The target is the chromosomal replication initiator DnaA from Sphingopyxis.

Target sequence: MTASPLDPRQLARDADAPLAVVRFLFAAAEDDPTLVRLIRGGALDQETVKLRRAIILVSKLHAYASLPQIGRALNRDHSSIQRSLNEAIQMLVEDASFRALCRQIVQTCARFRSAA

Starting antibody Fv, with heavy chain (HC) and light chain (LC) each numbered sequentially: VH: EVQLQESGPSLVKPSQTLSLTCSVTGDSIAYLFWSWIRKFPGNKLEYMGYIDDEGDAHYHPSLKSRISITRDTSKNQHYLQLSSVTTEDTATYYCANVAGDYWGEGTLVTVSA VL: DIVLTQSPATLSVTPGDSVSLSCRASQSIDQYLHWYQQKSHESPRLLIKYAKVRESGIPSRFSGSGSGTDFTLSINSVETEDFGMYFCQQVLNQNPTFGGGTKLEIK

A model of the two together, with the target as the first chain:
């Protein structure tokens, strides 16, 4: 096997992060390890920033995750997570496609993948 | 669409264990967080606790010695057990997701001799 | 526990009035506050999340504001279907708590 697929449980252990937050990360990335690395990295394009904001928001709403916990999952400090959360809340008010993205991330996690 | 339904006895005697089931349809319970809430006579709500995506439960401190929340992912159900009940546990019991956008219909449990 | 104090306990109004319901937290909860409505014989309904975000399907006459310790739910031009109980909930941490509720009733 020439590529190592990322395993959500392994990432959660390695990052000392809640499995629920890491599952939201993988749902947002559609299980694409390259996109997982971009989201956890320094990419600043609007789509990657939008995905980070959505992951942060759903982790707070659906998993009661703390800012440090989310930060470890996304490889970011908690002050950066706080700023992104504030921006995500504003996007929930203003942007229908962002609301749809947040719902889609949760639905992907809620559907047991055995149905496919 | 997600639907939740509580079931269990409507009458429980003091000192017994109250046991309720929440049946969830539409989505799997395995990967999200699910909670129990109760409403007392007089319209007061109490958040009792929740079960996380790994099956670990988290409880309100005042209930910790007598509450148990568990799940069975093969039946898509989660459960509440409250031991040593008194008449002060008389309430309508709800299950919900932790985001609070899906609630069961609620079930009234009366604790009476 | 973080204590949420809702006031007033009861608010009697005529349809068409505009009202404000208060929720005050015993410590800062930033924006981590939700509002619920519960009508007679119904389950709670999420109205507002994170102090200001209307849930899908909630009419625009409902709005929320505040941060830190002081929060307000506003209803512009109350309609007859709006009467019932209103609860705030803090979700700062893994021990969420509810306020004592405000009953909105017809005058």
């Amino acid at each position: 096997m020439t590529a190592s697929p990322l395993d959500p449980r392994q990432l959660a252990r390695d990052a000392d992060a809640p499995l629920a937050v890491v599952r939201f990360l993988f749902a947002a990335a559609e299980d694409d390890p390259t996109l997982v690395r971009l989201i956890r990295g320094g990419a600043l394009d609007q789509e990657t920033v939008k995905l980070r904001r959505a992951i942060i928001l759903v982790s707070k709403l659906h998993a009661y995750a703390s800012l440090p916990q989310i930060g470890r999952a996304l490889n970011r400090d908690h002050s950066s997570i706080q700023r992104s959360l504030n921006e995500a809340i504003q996007m929930l008010v203003e942007d229908a496609s962002f609301r749809a993205l947040c719902r889609q991330i949760v639905q992907t996690c809620a559907r047991f993948r055995s149905a496919a | 669409e997600v639907q939740l339904q509580e079931s269990g006895p409507s009458l429980v005697k003091p000192s017994q264990t109250l046991s309720l089931t929440c049946s969830v349809t539409g989505d799997s319970i395995a990967y999200l967080f699910w909670s129990w809430i109760r409403k007392f006579p007089g319209n007061k709500l109490e958040y009792m606790g929740y079960i996380d995506d790994e099956g670990d439960a988290h409880y309100h401190p005042s209930l910790k010695s007598r509450i148990s929340i568990t799940r069975d992912t093969s039946k898509n159900q989660h459960y509440l057990q409250l031991s040593s009940v008194t008449t002060e546990d008389t309430a309508t019991y709800y299950c919900a997701n932790v985001a609070g956008d899906y609630w069961g219909e609620g079930t009234l449990v009366t604790v009476s001799a | 526990d973080i204590v949420l104090t809702q006031s007033p306990a009861t608010l009697s109004v005529t349809p068409g009035d505009s009202v404000s319901l208060s929720c005050r937290a015993s410590q800062s909860i930033d924006q981590y506050l939700h509002w619920y409505q519960q009508k007679s014989h119904e389950s709670p309904r999420l109205l507002i999340k994170y102090a200001k975000v209307r849930e899908s399907g909630i009419p625009s006459r409902f709005s929320g504001s505040g941060s830190g310790t002081d929060f307000t739910l506003s209803i512009n031009s109350v309609e007859t279907e709006d009467f019932g109980m209103y609860f705030c909930q803090q979700v700062l941490n893994q021990n969420p708590t509810f306020g004592g509720g405000t009953k909105l009733e017809i005058k």

Every structure and binding outcome described here is computed, not measured.

Trial 1 makes the replacement LC E55->R in CDR-L2, where the glutamate has no consistent contact with the target. This is predicted to destabilize the complex severely. The variant cannot be placed reliably, and direct contacts do not explain why, though reversing a charge may have effects beyond them.

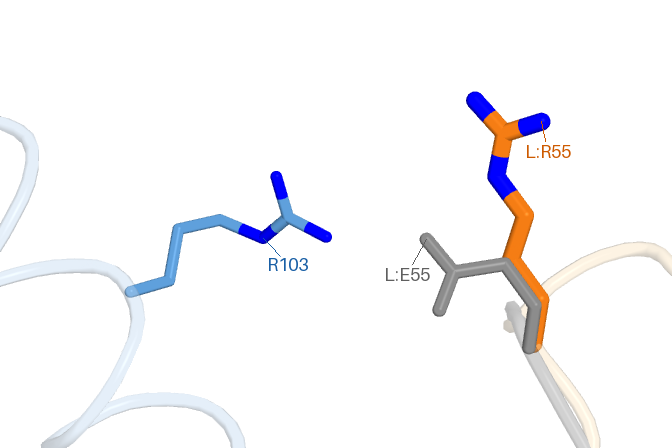
LC E55->R overlaid on the earlier pose near target R103, with the old side chain gray, the new one orange and target residues blue. Here and below, any dashes link polar atoms that lie close in one sampled model; only those that persist from model to model count as bonds in the text.

Trial 2 combines HC Y31->H, LC Y50->P and LC L92->G. HC Y31 rests against target R23 and C109, while LC L92 grazes target K60. LC Y50 lies against target L57, L61 and I89 and hydrogen-bonds to the L61 backbone. Computed binding drops sharply, and no dependable pose emerges. Proline and glycine may distort their loops, but no single replacement can be blamed.

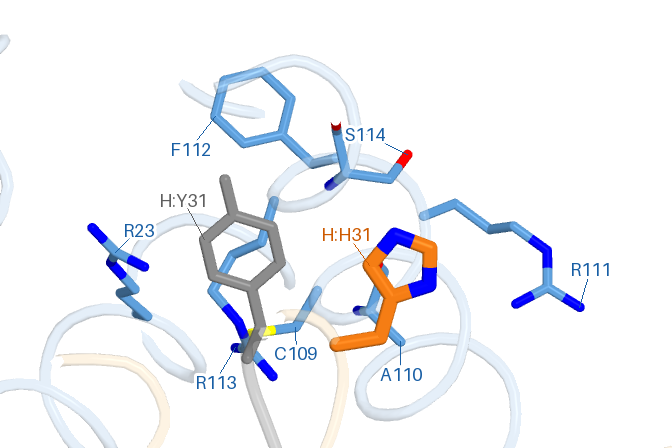
HC Y31->H with target R23 and C109 through S114.

Trial 3 pairs HC L32->S with HC D53->H. The leucine sits against target F24, V106 and A110. The aspartate forms a salt bridge with target R23 and touches A20, hydrogen-bonding to its backbone. The pair is predicted to be strongly deleterious. The binding mode becomes uncertain, plausibly because a hydrophobic anchor and a complementary charge disappear together.

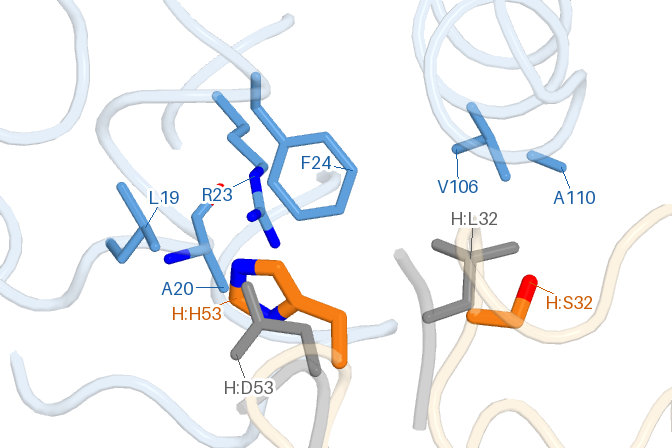
HC D53->H and L32->S overlaid on the earlier pose, with target A20, R23, F24, V106 and A110.

Trial 4 tests HC F33->H, at a ring that contacts target A20 and A63. The replacement is predicted to weaken binding. Histidine keeps only A63, and HC Y47 loses its hydrogen bond to target Y64. A smaller, polar ring probably suits these alanines less well.

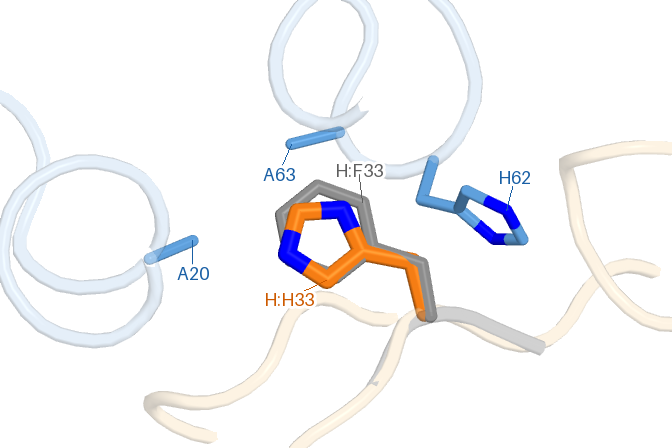
HC F33->H with target A20, H62 and A63.

In trial 5, HC A30->S alters a residue that just brushes target R23. Computed binding goes down. Serine only skims target R23 and R113. HC S28 and Y31 gain contact with R113, but the backbone hydrogen bond between HC S28 and target A110 is lost, which may outweigh those gains.

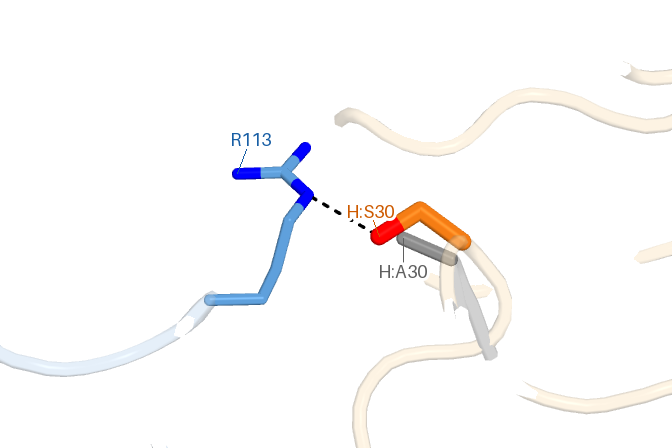
HC A30->S beside target R113.

Trial 6 introduces HC L32->F, LC H34->E and LC Y50->Q. HC L32 occupies the target's F24 patch, LC H34 lightly touches target L61, and LC Y50 spans target L57, L61 and I89. The set is predicted to weaken binding greatly, leaving no trustworthy pose. Crowding by phenylalanine or polar groups facing the leucines could each contribute.

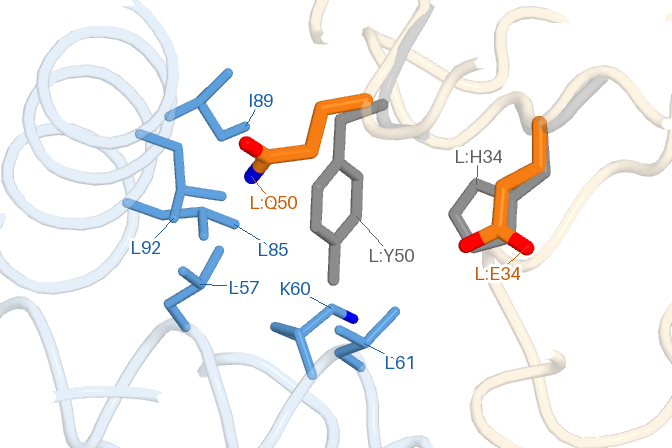
LC Y50->Q and H34->E overlaid on the earlier pose, with target L57, K60, L61 and I89.

Trial 7 shortens two side chains through HC E54->D and LC P96->A, which contact target L19 and Y64, respectively. Computed binding falls steeply. With no reliable pose the cause is unclear, though aspartate has less reach and alanine lacks proline's rigid ring.

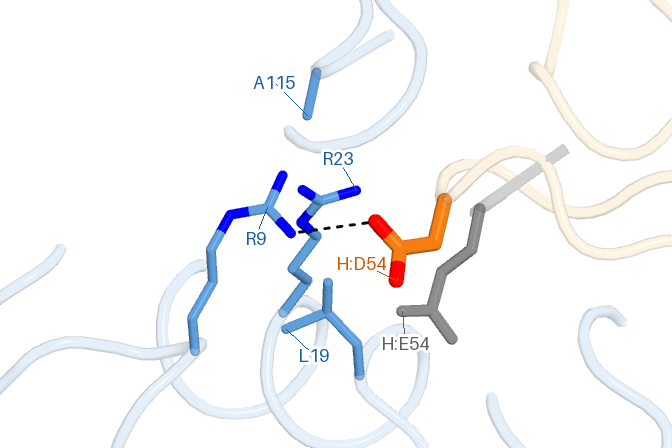
HC E54->D with target R9, L19 and R23.

Trial 8 brings together HC A30->P, HC V98->T and LC D30->S. HC V98 lies against target H62 and Y64, while HC A30 and LC D30 graze target R23 and Q82, respectively. Together they are predicted to be deleterious. Threonine makes hydrogen bonds with target H62 and Y64, but proline and serine touch little. HC S28 again loses its bond to target A110, and HC R71 comes close to the like-charged target R113. These costs may exceed the benefit of the new bonds.

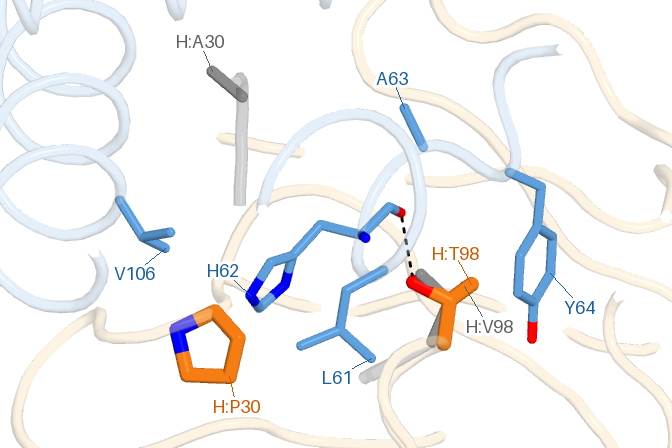
HC V98->T and A30->P with target H62, Y64 and V106.

Trial 9 couples HC D27->N, next to target A110, with HC V98->A, against target H62 and Y64. The pair is predicted to stabilize the complex and becomes the working design. Asparagine retains A110, while alanine touches Y64 and bonds to it through its own backbone. HC N76 now reaches target F112, and LC H34 meets target L61. The smaller residue may let CDR-H3 settle closer, although removing the aspartate's charge could also matter.

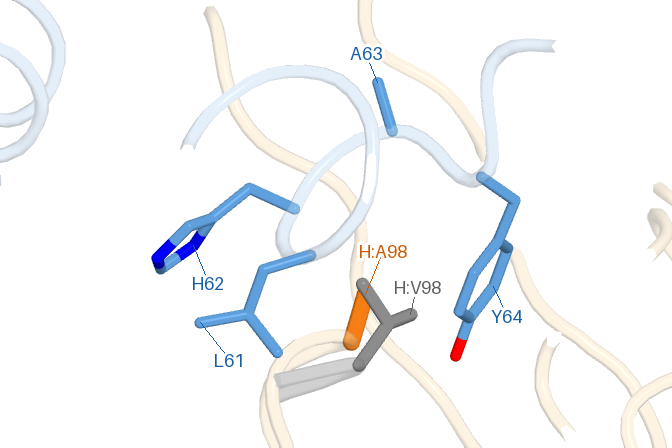
HC V98->A with target L61 through Y64.

Trial 10 applies HC G26->T, L32->N and S35->G. HC G26 skims target F112, HC S35 skims target Y64, and HC L32 covers target F24, V106 and A110. A large loss of binding is predicted, and the pose is unresolved. Asparagine probably fits that nonpolar patch poorly, but its effect is not isolated.

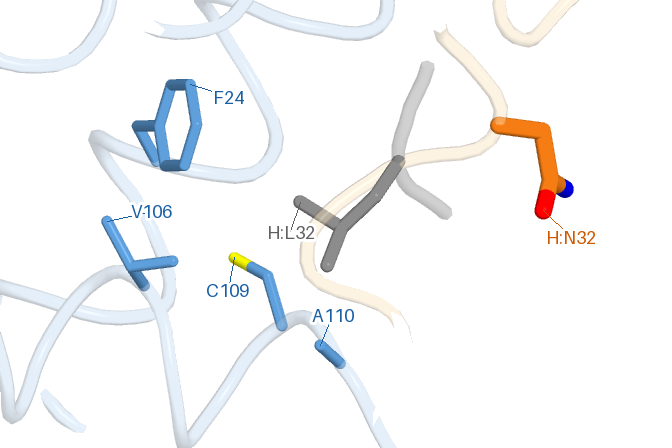
HC L32->N with target F24, V106, C109 and A110.

Trial 11 is LC Y32->L alone, at a tyrosine touching target K60 and L85. Computed binding goes up, and the leucine joins the working design. It keeps contact with K60, while HC A98 gains target H62 and LC K52 gains target V93. Leucine can lie along the lysine's hydrocarbon stem, and its smaller bulk may let neighboring loops approach.

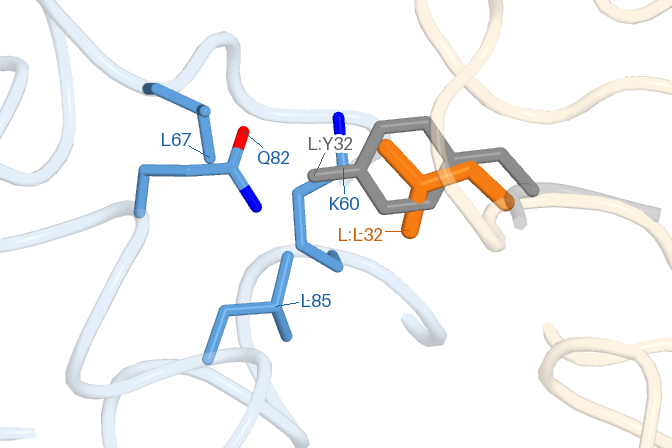
LC Y32->L with target K60, L67, Q82 and L85.

Trial 12 comprises HC A99->Q, LC H34->Y and LC Q94->Y. The alanine meets target L61 and H62, the histidine meets L61, and the glutamine brushes target Y64 and Q69. The combination is predicted to be highly deleterious. No convincing pose is found, perhaps because larger side chains overfill the space around target L61.

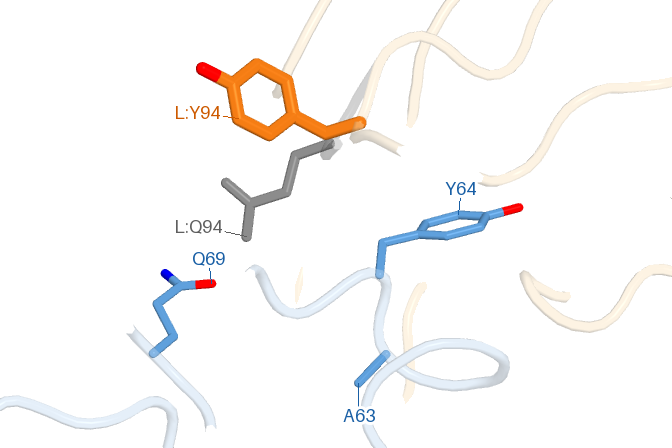
LC Q94->Y with target A63, Y64 and Q69.

Trial 13 restores two starting residues, HC N27->D and A98->V, and adds LC K52->S. HC N27 touches target A110, and HC A98 touches target H62 and Y64, with a backbone bond to the latter. LC K52 lies along target I89 and V93 and hydrogen-bonds to Q90. These replacements are predicted to destabilize the complex markedly. Valine lacks the backbone bond, aspartate only grazes the target, and serine loses Q90 and V93, probably for lack of reach.

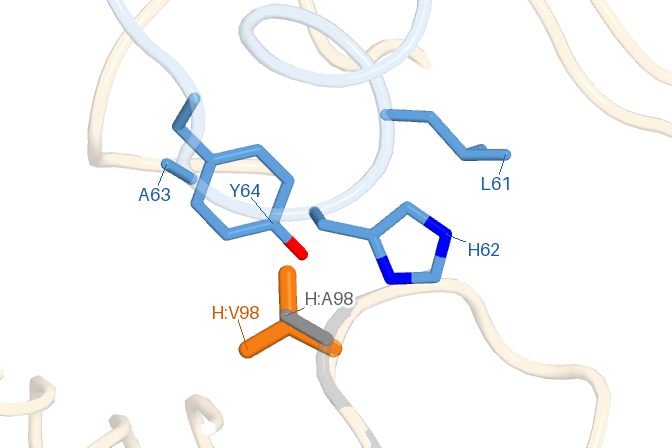
HC A98->V with target L61 through Y64.

Trial 14 makes HC Y50->L, LC V91->T and LC L92->I. The tyrosine contacts target Y64, and both LC residues hydrogen-bond through their backbones to target K60. The result is predicted to be neutral, so the working design stays. Leucine still meets Y64, isoleucine keeps the K60 bond, and threonine trades its bond for contact with Y64. Gains and losses seem to balance.

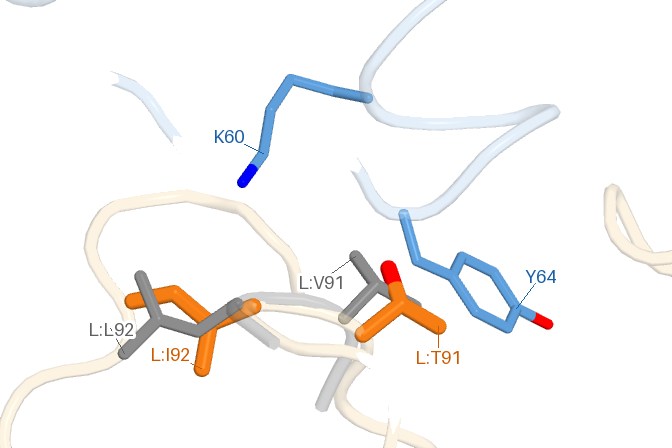
LC V91->T and L92->I with target K60 and Y64.

Trial 15 joins HC S28->L with LC Q94->Y. The serine touches target F112 and shares a backbone hydrogen bond with A110, while the glutamine skims target Y64 and Q69. Computed binding goes far down. Tyrosine lies against Y64 and bonds to Q69, but leucine makes no lasting contact and HC N76 leaves F112. Losing the hold on this end of the target probably dominates.

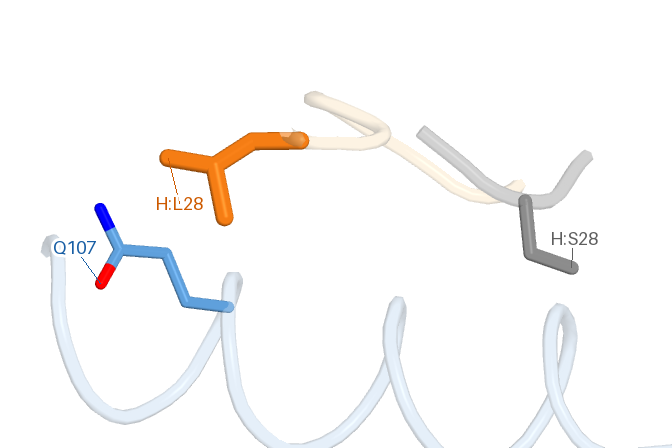
HC S28->L near target Q107, with the old binder overlaid on the new pose.

Trial 16 tries HC D53->W, LC V53->L and LC P96->F. The aspartate engages target A20 and R23, the valine touches target L92, and the proline touches target Y64. This is predicted to weaken binding drastically, with no credible pose. Tryptophan cannot form the salt bridge, and added bulk may cause clashes at any of these sites.

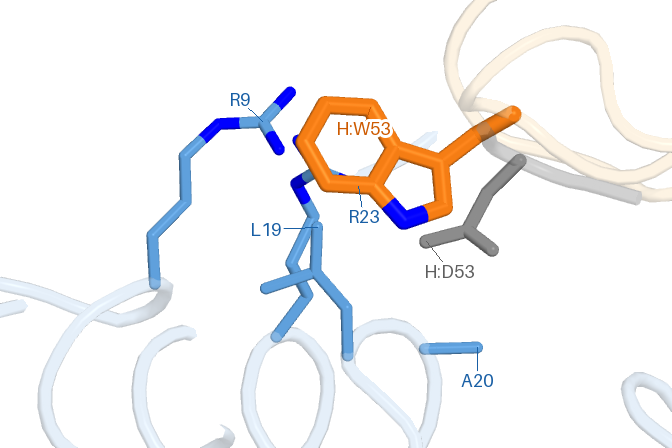
HC D53->W overlaid on the earlier pose, with target R9, L19, A20 and R23.

Trial 17 combines HC A30->S, LC D30->N and LC Y50->T. HC A30 now has no persistent contact, and LC D30 grazes target Q82. LC Y50 touches target L57, K60, I89 and L92 and bonds to the L57 and L61 backbones. The set is predicted to strengthen binding, and all three enter the working design. Asparagine, both a donor and an acceptor, hydrogen-bonds to target Q82 and N86, while threonine fits against target L61 and I89. Serine makes no steady contact and was unfavorable alone in trial 5, so the gain more likely comes from the LC pair.

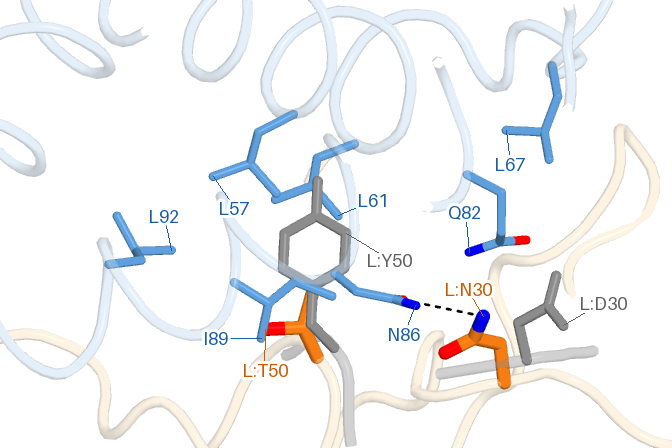
LC Y50->T and D30->N with target L57, L61, Q82, N86 and I89.

Trial 18 tests HC S28->N, HC Y102->F and LC V53->I. The serine engages target A110 and F112, the tyrosine has no regular target contact, and the valine meets target L92. Computed binding declines sharply. Asparagine keeps the A110 bond but loses F112, isoleucine adds target V93, and phenylalanine stays clear of the target. These modest shifts do not account for so large a drop.

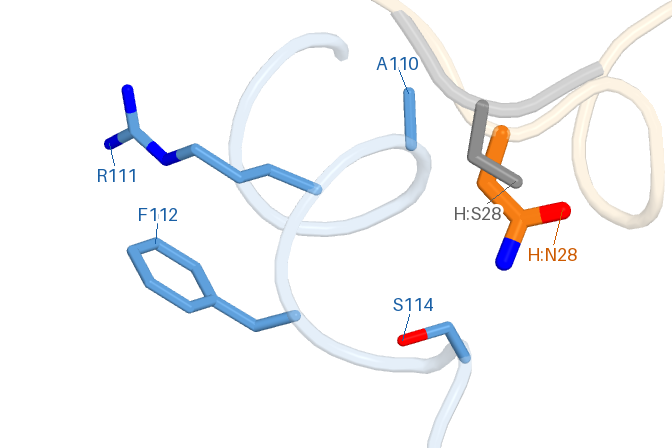
HC S28->N with target A110, R111, F112 and S114.

The best design overall comes from trial 17 and is predicted to bind far better than the start. It carries HC D27->N, A30->S and V98->A, with LC D30->N, Y32->L and Y50->T.

Final sequence: VH: EVQLQESGPSLVKPSQTLSLTCSVTGNSISYLFWSWIRKFPGNKLEYMGYIDDEGDAHYHPSLKSRISITRDTSKNQHYLQLSSVTTEDTATYYCANAAGDYWGEGTLVTVSA VL: DIVLTQSPATLSVTPGDSVSLSCRASQSINQLLHWYQQKSHESPRLLIKTAKVRESGIPSRFSGSGSGTDFTLSINSVETEDFGMYFCQQVLNQNPTFGGGTKLEIK

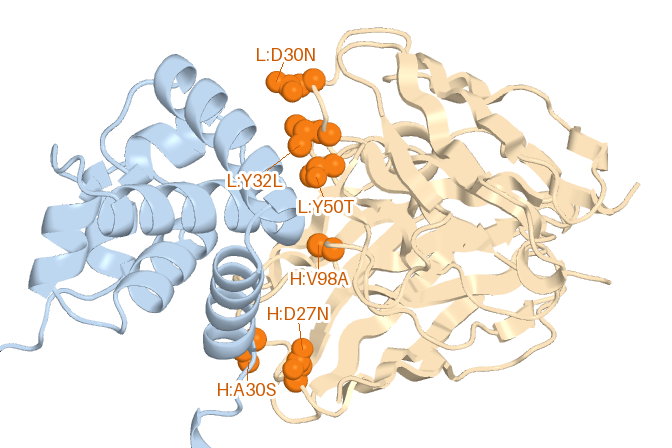
The final complex, with the target pale blue, the binder pale orange and side chains that differ from the start as orange spheres.

Against this target, the predictions favor nonpolar contacts bordered by well-placed polar groups. On the HC, they favor leucine at 32 against target F24, V106 and A110, phenylalanine at 33 over target A20 and A63, and tyrosine at 31 beside target R23 and R113. Acidic HC D53 and E54 complement target R23 and R9. Small side chains suit HC 28, 98 and 99, with backbone bonds from 28 to target A110 and from 98 to target Y64.

On the LC, they favor leucine at 32 along target K60, compact threonine at 50 against target L61 and I89, and asparagine at 30 facing target Q82 and N86. A long lysine at 52 reaches target Q90, and proline at 96 meets target Y64.

The predictions disfavor arginine at LC 55 and histidine at HC 33. With less certainty, since these changes came in combinations, they also argue against polar residues at HC 32, losing the charge at HC 53, and extra bulk at HC 28, 98 or 99.